Changing a minibinder against a cold shock-like protein

The target is the cold shock-like protein from 16SrX: MSEKETKHCTEKIKGVCRWFNKDKGFGFLQKLDSDSQDIFFHQTDIKCEGFRSLDEGEEVEFTLVQGEKGPQAIEIVRFTKQSIK

The starting minibinder is: PPAFAGLSAYNVRRFFREFLKRLKEEGIRVSERRARRLLEETMMDFYRDYGIMIEDSDVSPRFIKAMAGLLVSMARYKLANQ

A model of the two together, with the target as the first chain:
Amino acid sequence: MSEKETKHCTEKIKGVCRWFNKDKGFGFLQKLDSDSQDIFFHQTDIKCEGFRSLDEGEEVEFTLVQGEKGPQAIEIVRFTKQSIK
Amino acid sequence: PPAFAGLSAYNVRRFFREFLKRLKEEGIRVSERRARRLLEETMMDFYRDYGIMIEDSDVSPRFIKAMAGLLVSMARYKLANQ
Repeated sequence: MSEKETKHCTEKIKGVCRWFNKDKGFGFLQKLDSDSQDIFFHQTDIKCEGFRSLDEGEEVEFTLVQGEKGPQAIEIVRFTKQSIK
Repeated sequence: PPAFAGLSAYNVRRFFREFLKRLKEEGIRVSERRARRLLEETMMDFYRDYGIMIEDSDVSPRFIKAMAGLLVSMARYKLANQ
């Protein structure tokens, strides 16, 4: 039984990587709502240690910003549970 | 550099088709000639901003759809600042 629902430390949008080109360093996310518009991101906005890369289908949390080029994802973090590495 | 330097004419046509479709879906009404010009300008801006040239090897149905959406968002911003 999951008893730790009500926590409001920070608010991030959950999404999924739809496409990423590691050689060119950019890709697109969608919110977990599958009808969402694709959201551009650059590899430098991936917050992780090691390779700044996402696989297609990988779930993330991110901050959505509205820039001069429309919506963009920043502060992208992979969804992690317990064990890492 | 030309807006579509890395793309075949076939793929440029696919992009333009999707770009037009997305403009209509977002309620942006412009002539086809202006839409072509907007596509060219936004591709050039993308290249200028990121140094990324889109090439035929990048093209898939998923990519065209996603990229067209980004370019329409850029076009909307340009139109709003007239």

All structures and outcomes here are computed predictions that have not been tested experimentally.

1. The starting design serves as the parent sequence. This mutant changes E to F at position 26, which makes no lasting target contact, and Y to T at position 50, which rests on target F40. It is predicted to bind as well as the parent. Binder F26 stays clear of the target and T50 only grazes F40, suggesting that a ring at 50 is not essential here.

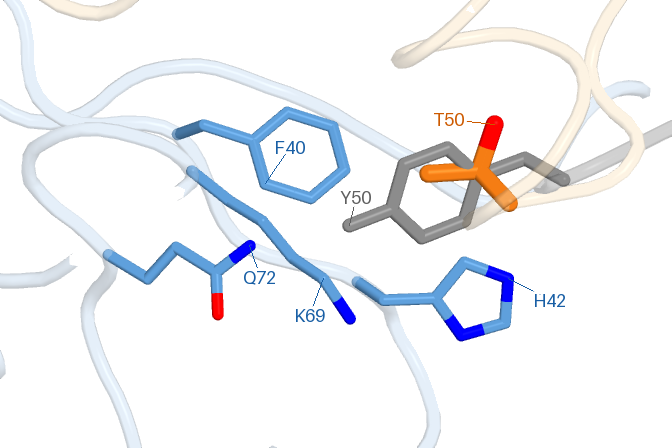
Y to T at position 50 near target F40, H42, K69 and Q72, with the old side chain gray, the new one orange and target residues blue. The close-ups each come from a single predicted structure, whose polar contacts are dashed; some don't hold up in repeat predictions, and the text doesn't count them.

2. The binder is changed from L to F at position 70, where the third helix meets target F28 and F40. No net effect on binding is predicted. The new ring touches the same residues, so aromatic character alone seems to add little.

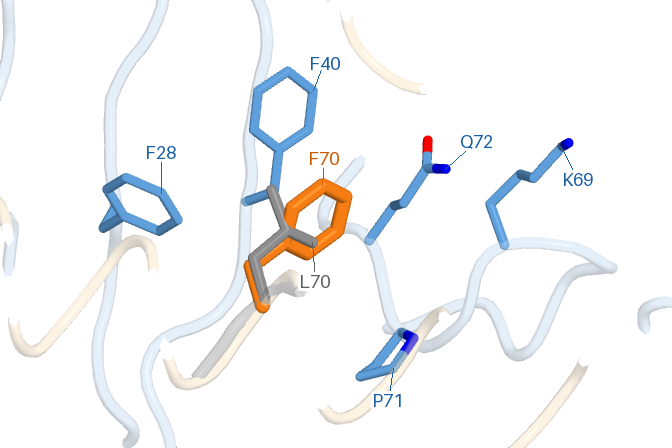
L to F at position 70 near target F28, F40 and P71, with the old binder overlaid on the new pose.

3. A change of E to K at position 26 reverses a charge on the first helix, away from the contacts. It is predicted to be neutral for binding. K26 merely brushes target Q37, probably too peripheral a contact to matter.

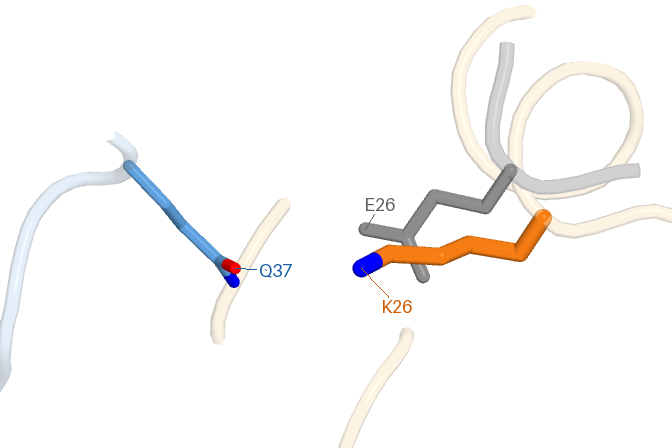
E to K at position 26 near target Q37.

4. Binder R62 lies against target R18, bringing like charges together. Here R to K at position 62 keeps predicted binding steady. The lysine forms a salt bridge with target E56 but remains positive and next to R18, which may limit any benefit.

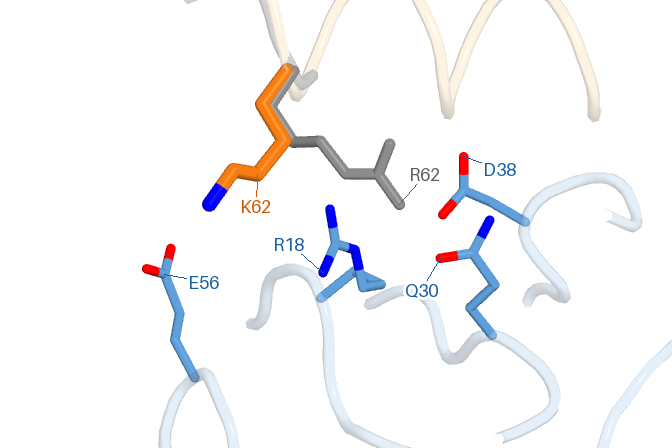
R to K at position 62 near target R18 and E56.

5. The mutant with Y to H at position 77 replaces a ring that leans on target E68. In the model it behaves as a binder equivalent to the parent. H77 keeps that contact and hydrogen bonds to the E68 backbone, perhaps making up for its smaller surface.

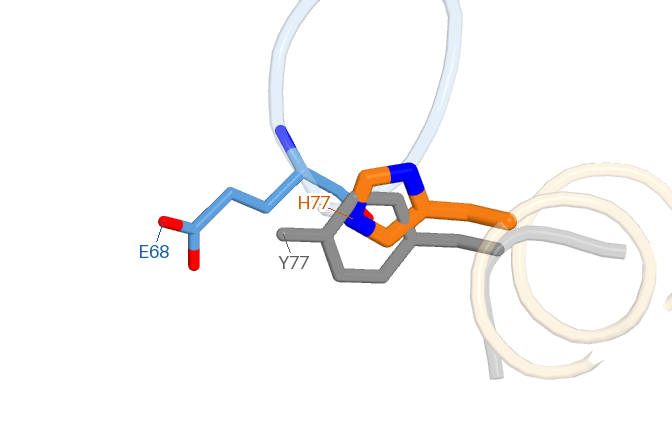
Y to H at position 77 near target E68.

6. The binder is changed from D to E at position 58 and from K to Y at position 65. Loop residue D58 hydrogen bonds to target N21 and forms a salt bridge with K24, while K65 has no regular partner. The computed result is no net change in binding. E58 preserves those interactions and reaches target W19, and Y65 skims target D38. Keeping the acid probably keeps the loop's grip.

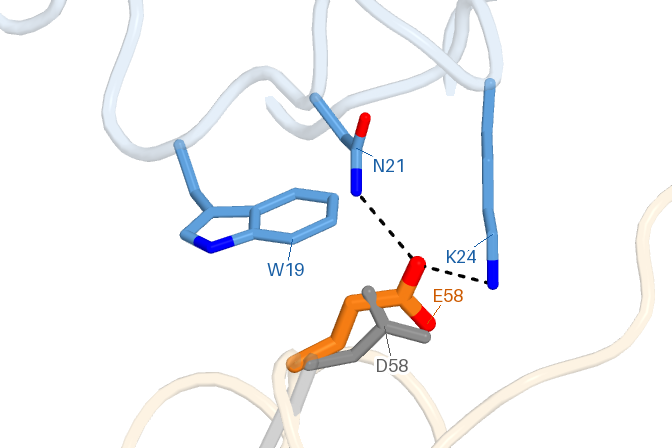
D to E at position 58 near target W19, N21 and K24.

7. A change of L to Y at position 70 again replaces the leucine on target F28 and F40. It is predicted to benefit binding. Y70 retains those contacts, extends to target D38, G70 and P71, and hydrogen bonds to the backbone of target K69. Elsewhere, binder R22 gains a salt bridge with D38. Since phenylalanine brought no gain, the hydroxyl is the likely difference, tying a ring on the aromatic patch to the neighboring loop. This mutant becomes the parent sequence.

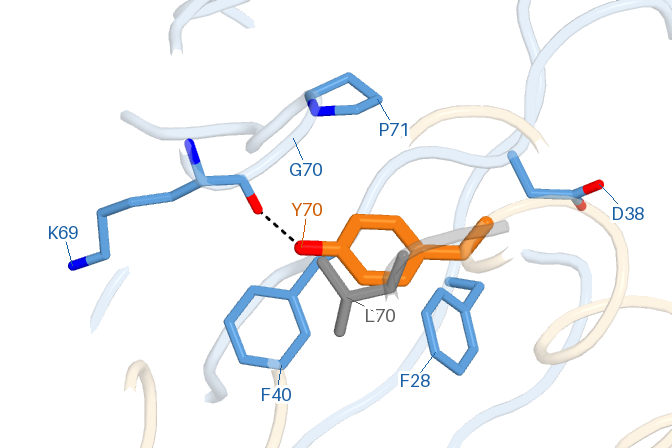
L to Y at position 70 near target F28, D38, F40, K69, G70 and P71.

8. One helical turn farther on, binder M74 only grazes target K69 and G70. Here M to R at position 74 raises predicted binding. R74 lies along K69 and hydrogen bonds to the backbone of target E68. A long side chain ending in hydrogen bond donors seems well suited to this loop's exposed carbonyls. The parent sequence now carries both Y70 and R74.

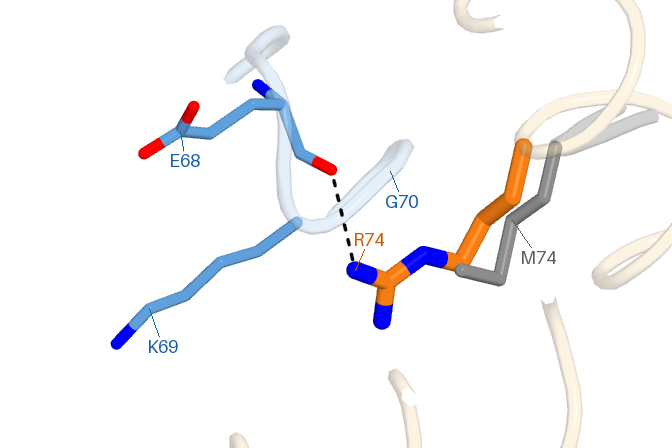
M to R at position 74 near target E68, K69 and G70.

9. The mutant with R to E at position 62 replaces an arginine that now pairs with target E56 while still sitting near R18. Its predicted binding matches the parent's. E62 forms a salt bridge with R18 instead. With opposite target charges nearby, either sign apparently finds a partner, so the arginine stays.

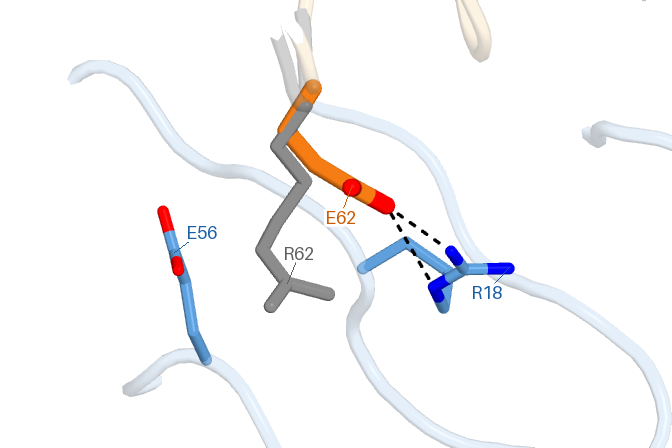
R to E at position 62 near target R18 and E56.

10. The binder is changed from G to Y at position 69 and from Y to H at position 70. Binder G69 scarcely reaches target D38, while Y70 spans F28, F40 and P71 and bonds to the K69 backbone. No net effect on binding is expected. H70 loses target F28 but hydrogen bonds to the backbones of K69 and P71, and binder Y69 meets target Q37 and P71. Gains and losses may cancel, though the changes cannot be separated. Neither is kept.

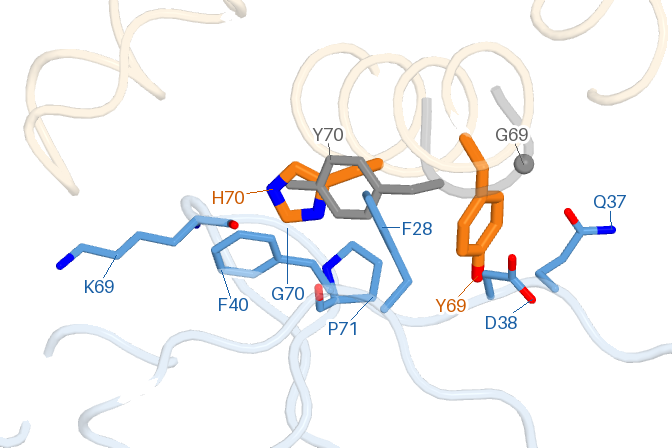
G to Y at position 69 and Y to H at position 70 near target F28, Q37, F40, K69 and P71.

11. A change of D to Q at position 58 replaces the acid that engages target N21 and K24. It is predicted to be detrimental to binding. Q58 still touches K24, but the salt bridge and the N21 hydrogen bond disappear, as does the distant bond from binder R74 to target E68. Glutamate is similar in size and was tolerated, so the missing charge is the likely cause.

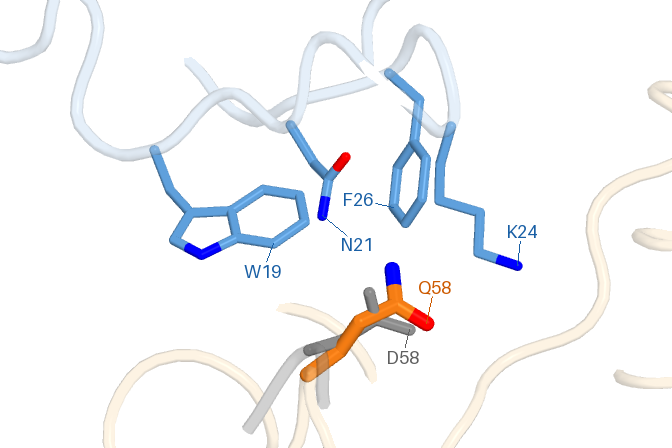
D to Q at position 58 near target W19, N21 and K24.

12. Binder K65 makes only glancing contact with target R18 and D38. Here K to R at position 65 lowers predicted binding. R65 still just brushes D38, and the contacts do not explain the decline.

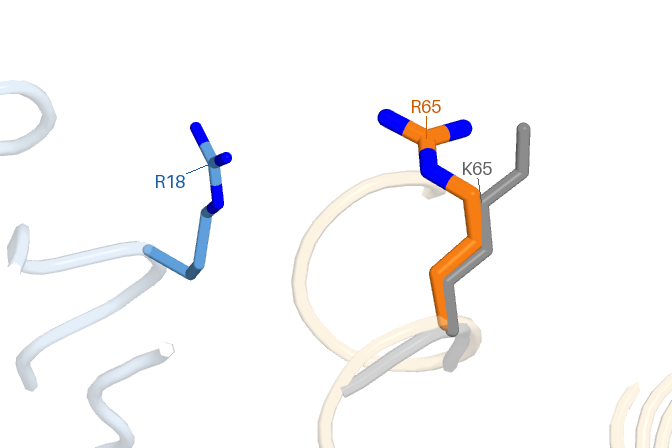
K to R at position 65 near target R18.

13. The mutant with D to E at position 58, this time alone, lengthens the side chain paired with target N21 and K24. It is modelled as equivalent to the parent in binding. E58 loses the N21 hydrogen bond but keeps the K24 salt bridge. Taken with the glutamine result, this points to charge as the main requirement.

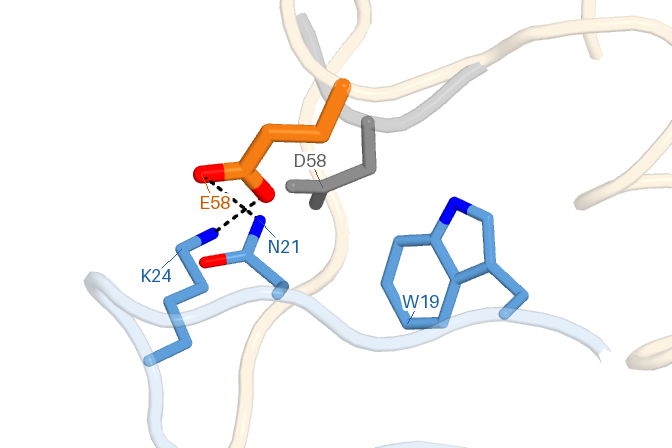
D to E at position 58 near target W19, N21 and K24.

14. The binder is changed from F to Y at position 46, where the second helix sits against target F26 and F40. The predicted consequence is impaired binding. Y46 keeps F40 but loses F26. Unlike at position 70, the hydroxyl finds no hydrogen bond partner on the target, and it may push the ring out of its nonpolar seat.

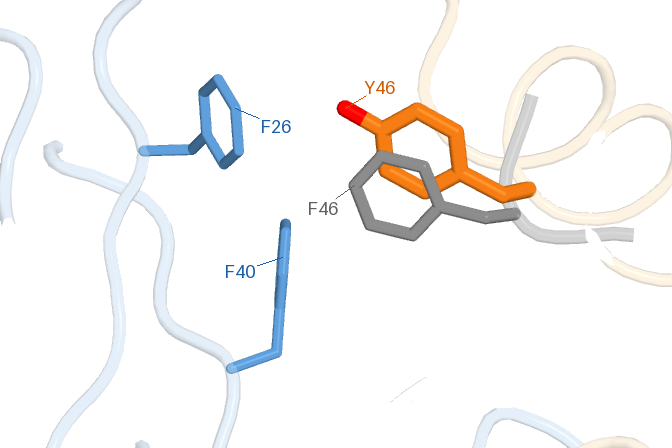
F to Y at position 46 near target F26 and F40.

15. A change of I to Y at position 52 replaces a loop residue that also touches target F26 and F40. It is predicted to leave binding about the same. Y52 holds those contacts, reaches target K24 and hydrogen bonds to H42. However, binder E55 loses its salt bridge with K24 and binder F63 leaves target F26, which may offset the gains.

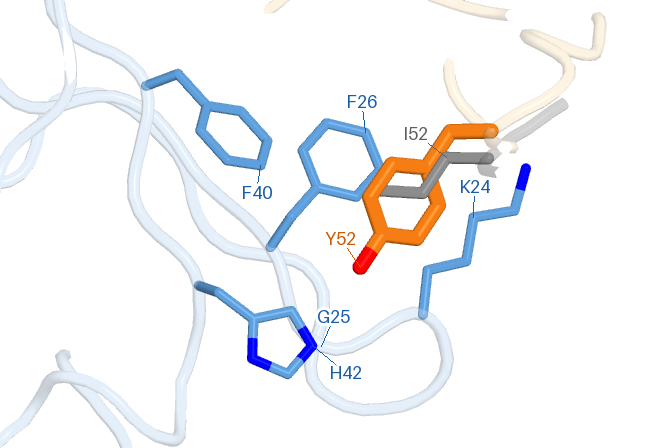
I to Y at position 52 near target K24, F26, F40 and H42.

16. This mutant changes Y to N at position 70 and R to M at position 74. Y70 covers target F28, F40 and P71 and bonds to the K69 backbone, while R74 bonds to the E68 backbone. Together the changes lower predicted binding sharply. N70 hardly reaches its neighbors, M74 only rests against K69, and both hydrogen bonds are gone. Losing aromatic coverage along with the hold on the loop probably explains the drop, though each change's share is unknown.

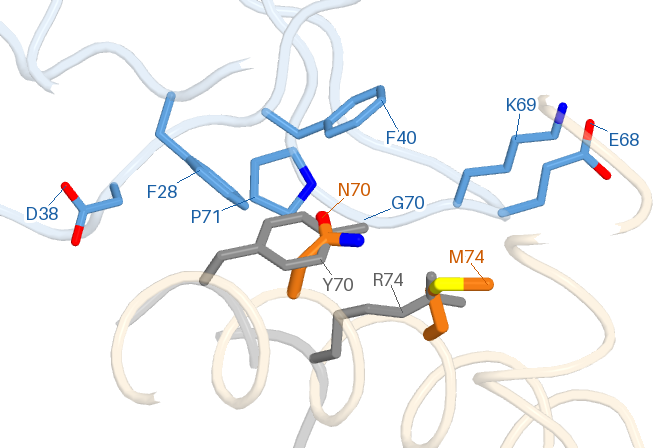
Y to N at position 70 and R to M at position 74 near target F28, F40, E68, K69 and P71.

17. The mutant with R to H at position 74 replaces the arginine that lies along target K69 and bonds to the E68 backbone. It is predicted to be a weaker binder. H74 touches K69 but misses that bond, and binder Y70 also loses its hold on target K69 and P71. Histidine is probably too short to do the job, while methionine had length but no donor.

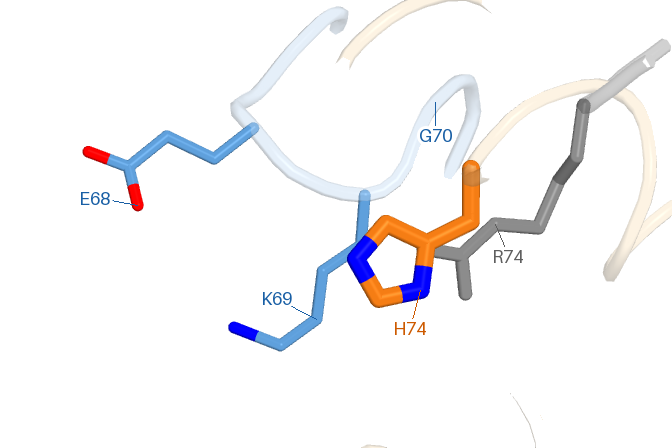
R to H at position 74 near target E68, K69 and G70.

18. The binder is changed from D to N at position 49, a second-helix residue lying against target K69. Binding is expected to suffer. N49 gains a hydrogen bond to K69 through its own backbone, but binder Y70 loses its links to target K69 and P71, and binder Y50 its bond to Q72. The acid may help position the lysine's loop, although the parent shows no salt bridge there.

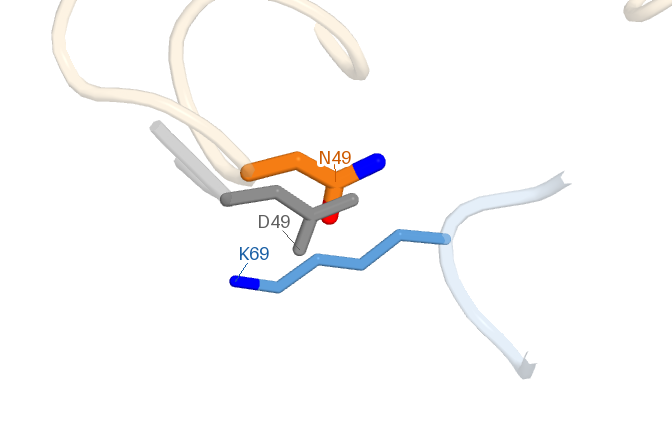
D to N at position 49 near target K69.

19. This mutant changes Y to F at position 50 and A to V at position 66. Y50 touches target F40 and hydrogen bonds to Q72, and A66 touches target F28. The pair is predicted to benefit binding. F50 gives up the hydrogen bond and nestles against F40, K69 and Q72, while V66 reaches R18 and D38 as well as F28. Fuller packing is a plausible reason, but neither change is tested alone. Both are carried forward.

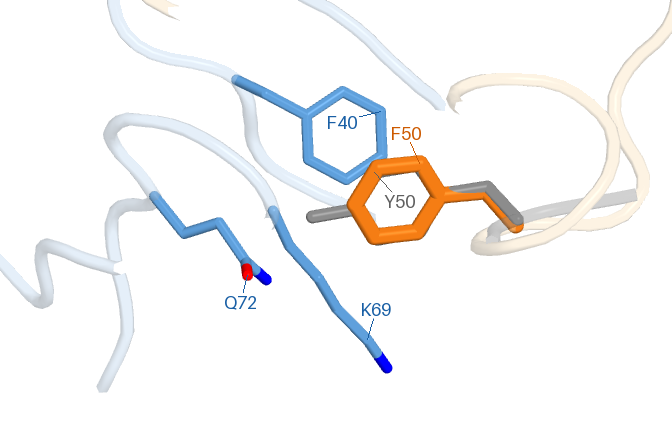
Y to F at position 50 near target F40, K69 and Q72.

The best design carries F50, V66, Y70 and R74. It has a confidently modelled interface and is predicted to bind far better than the starting design.

Its sequence is: PPAFAGLSAYNVRRFFREFLKRLKEEGIRVSERRARRLLEETMMDFYRDFGIMIEDSDVSPRFIKVMAGYLVSRARYKLANQ

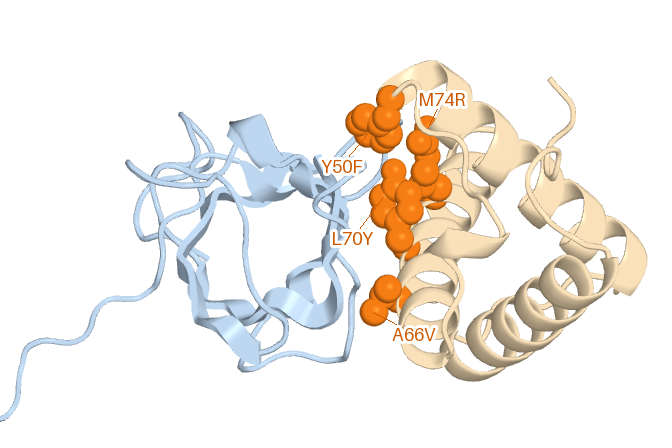
The whole final complex, with the target pale blue, the binder pale orange and side chains that differ from the start as orange spheres.

The predictions favor a binder that covers the target's aromatic strand residues W19, F26, F28 and F40 with nonpolar side chains. Binder F46, I52, I54, F63 and M67 supply much of this cover, and F50 and V66 are favored as a pair. Beside that patch, the target's E68 to P71 loop offers backbone hydrogen bonds. These call for a ring with a donor at binder position 70, with tyrosine the best single change, and a long donor such as arginine at 74.

Around the edges, the models favor an acid at binder position 58 facing target K24, and aspartate at 49 beside target K69. Binder positions 26, 62 and 77 tolerate the alternatives tried without a predicted gain. The changes to avoid are neutral amides at 49 or 58, a hydroxyl on the ring at 46, arginine at 65, histidine at 74 and, above all, giving up the ring at 70 and the arginine at 74 together.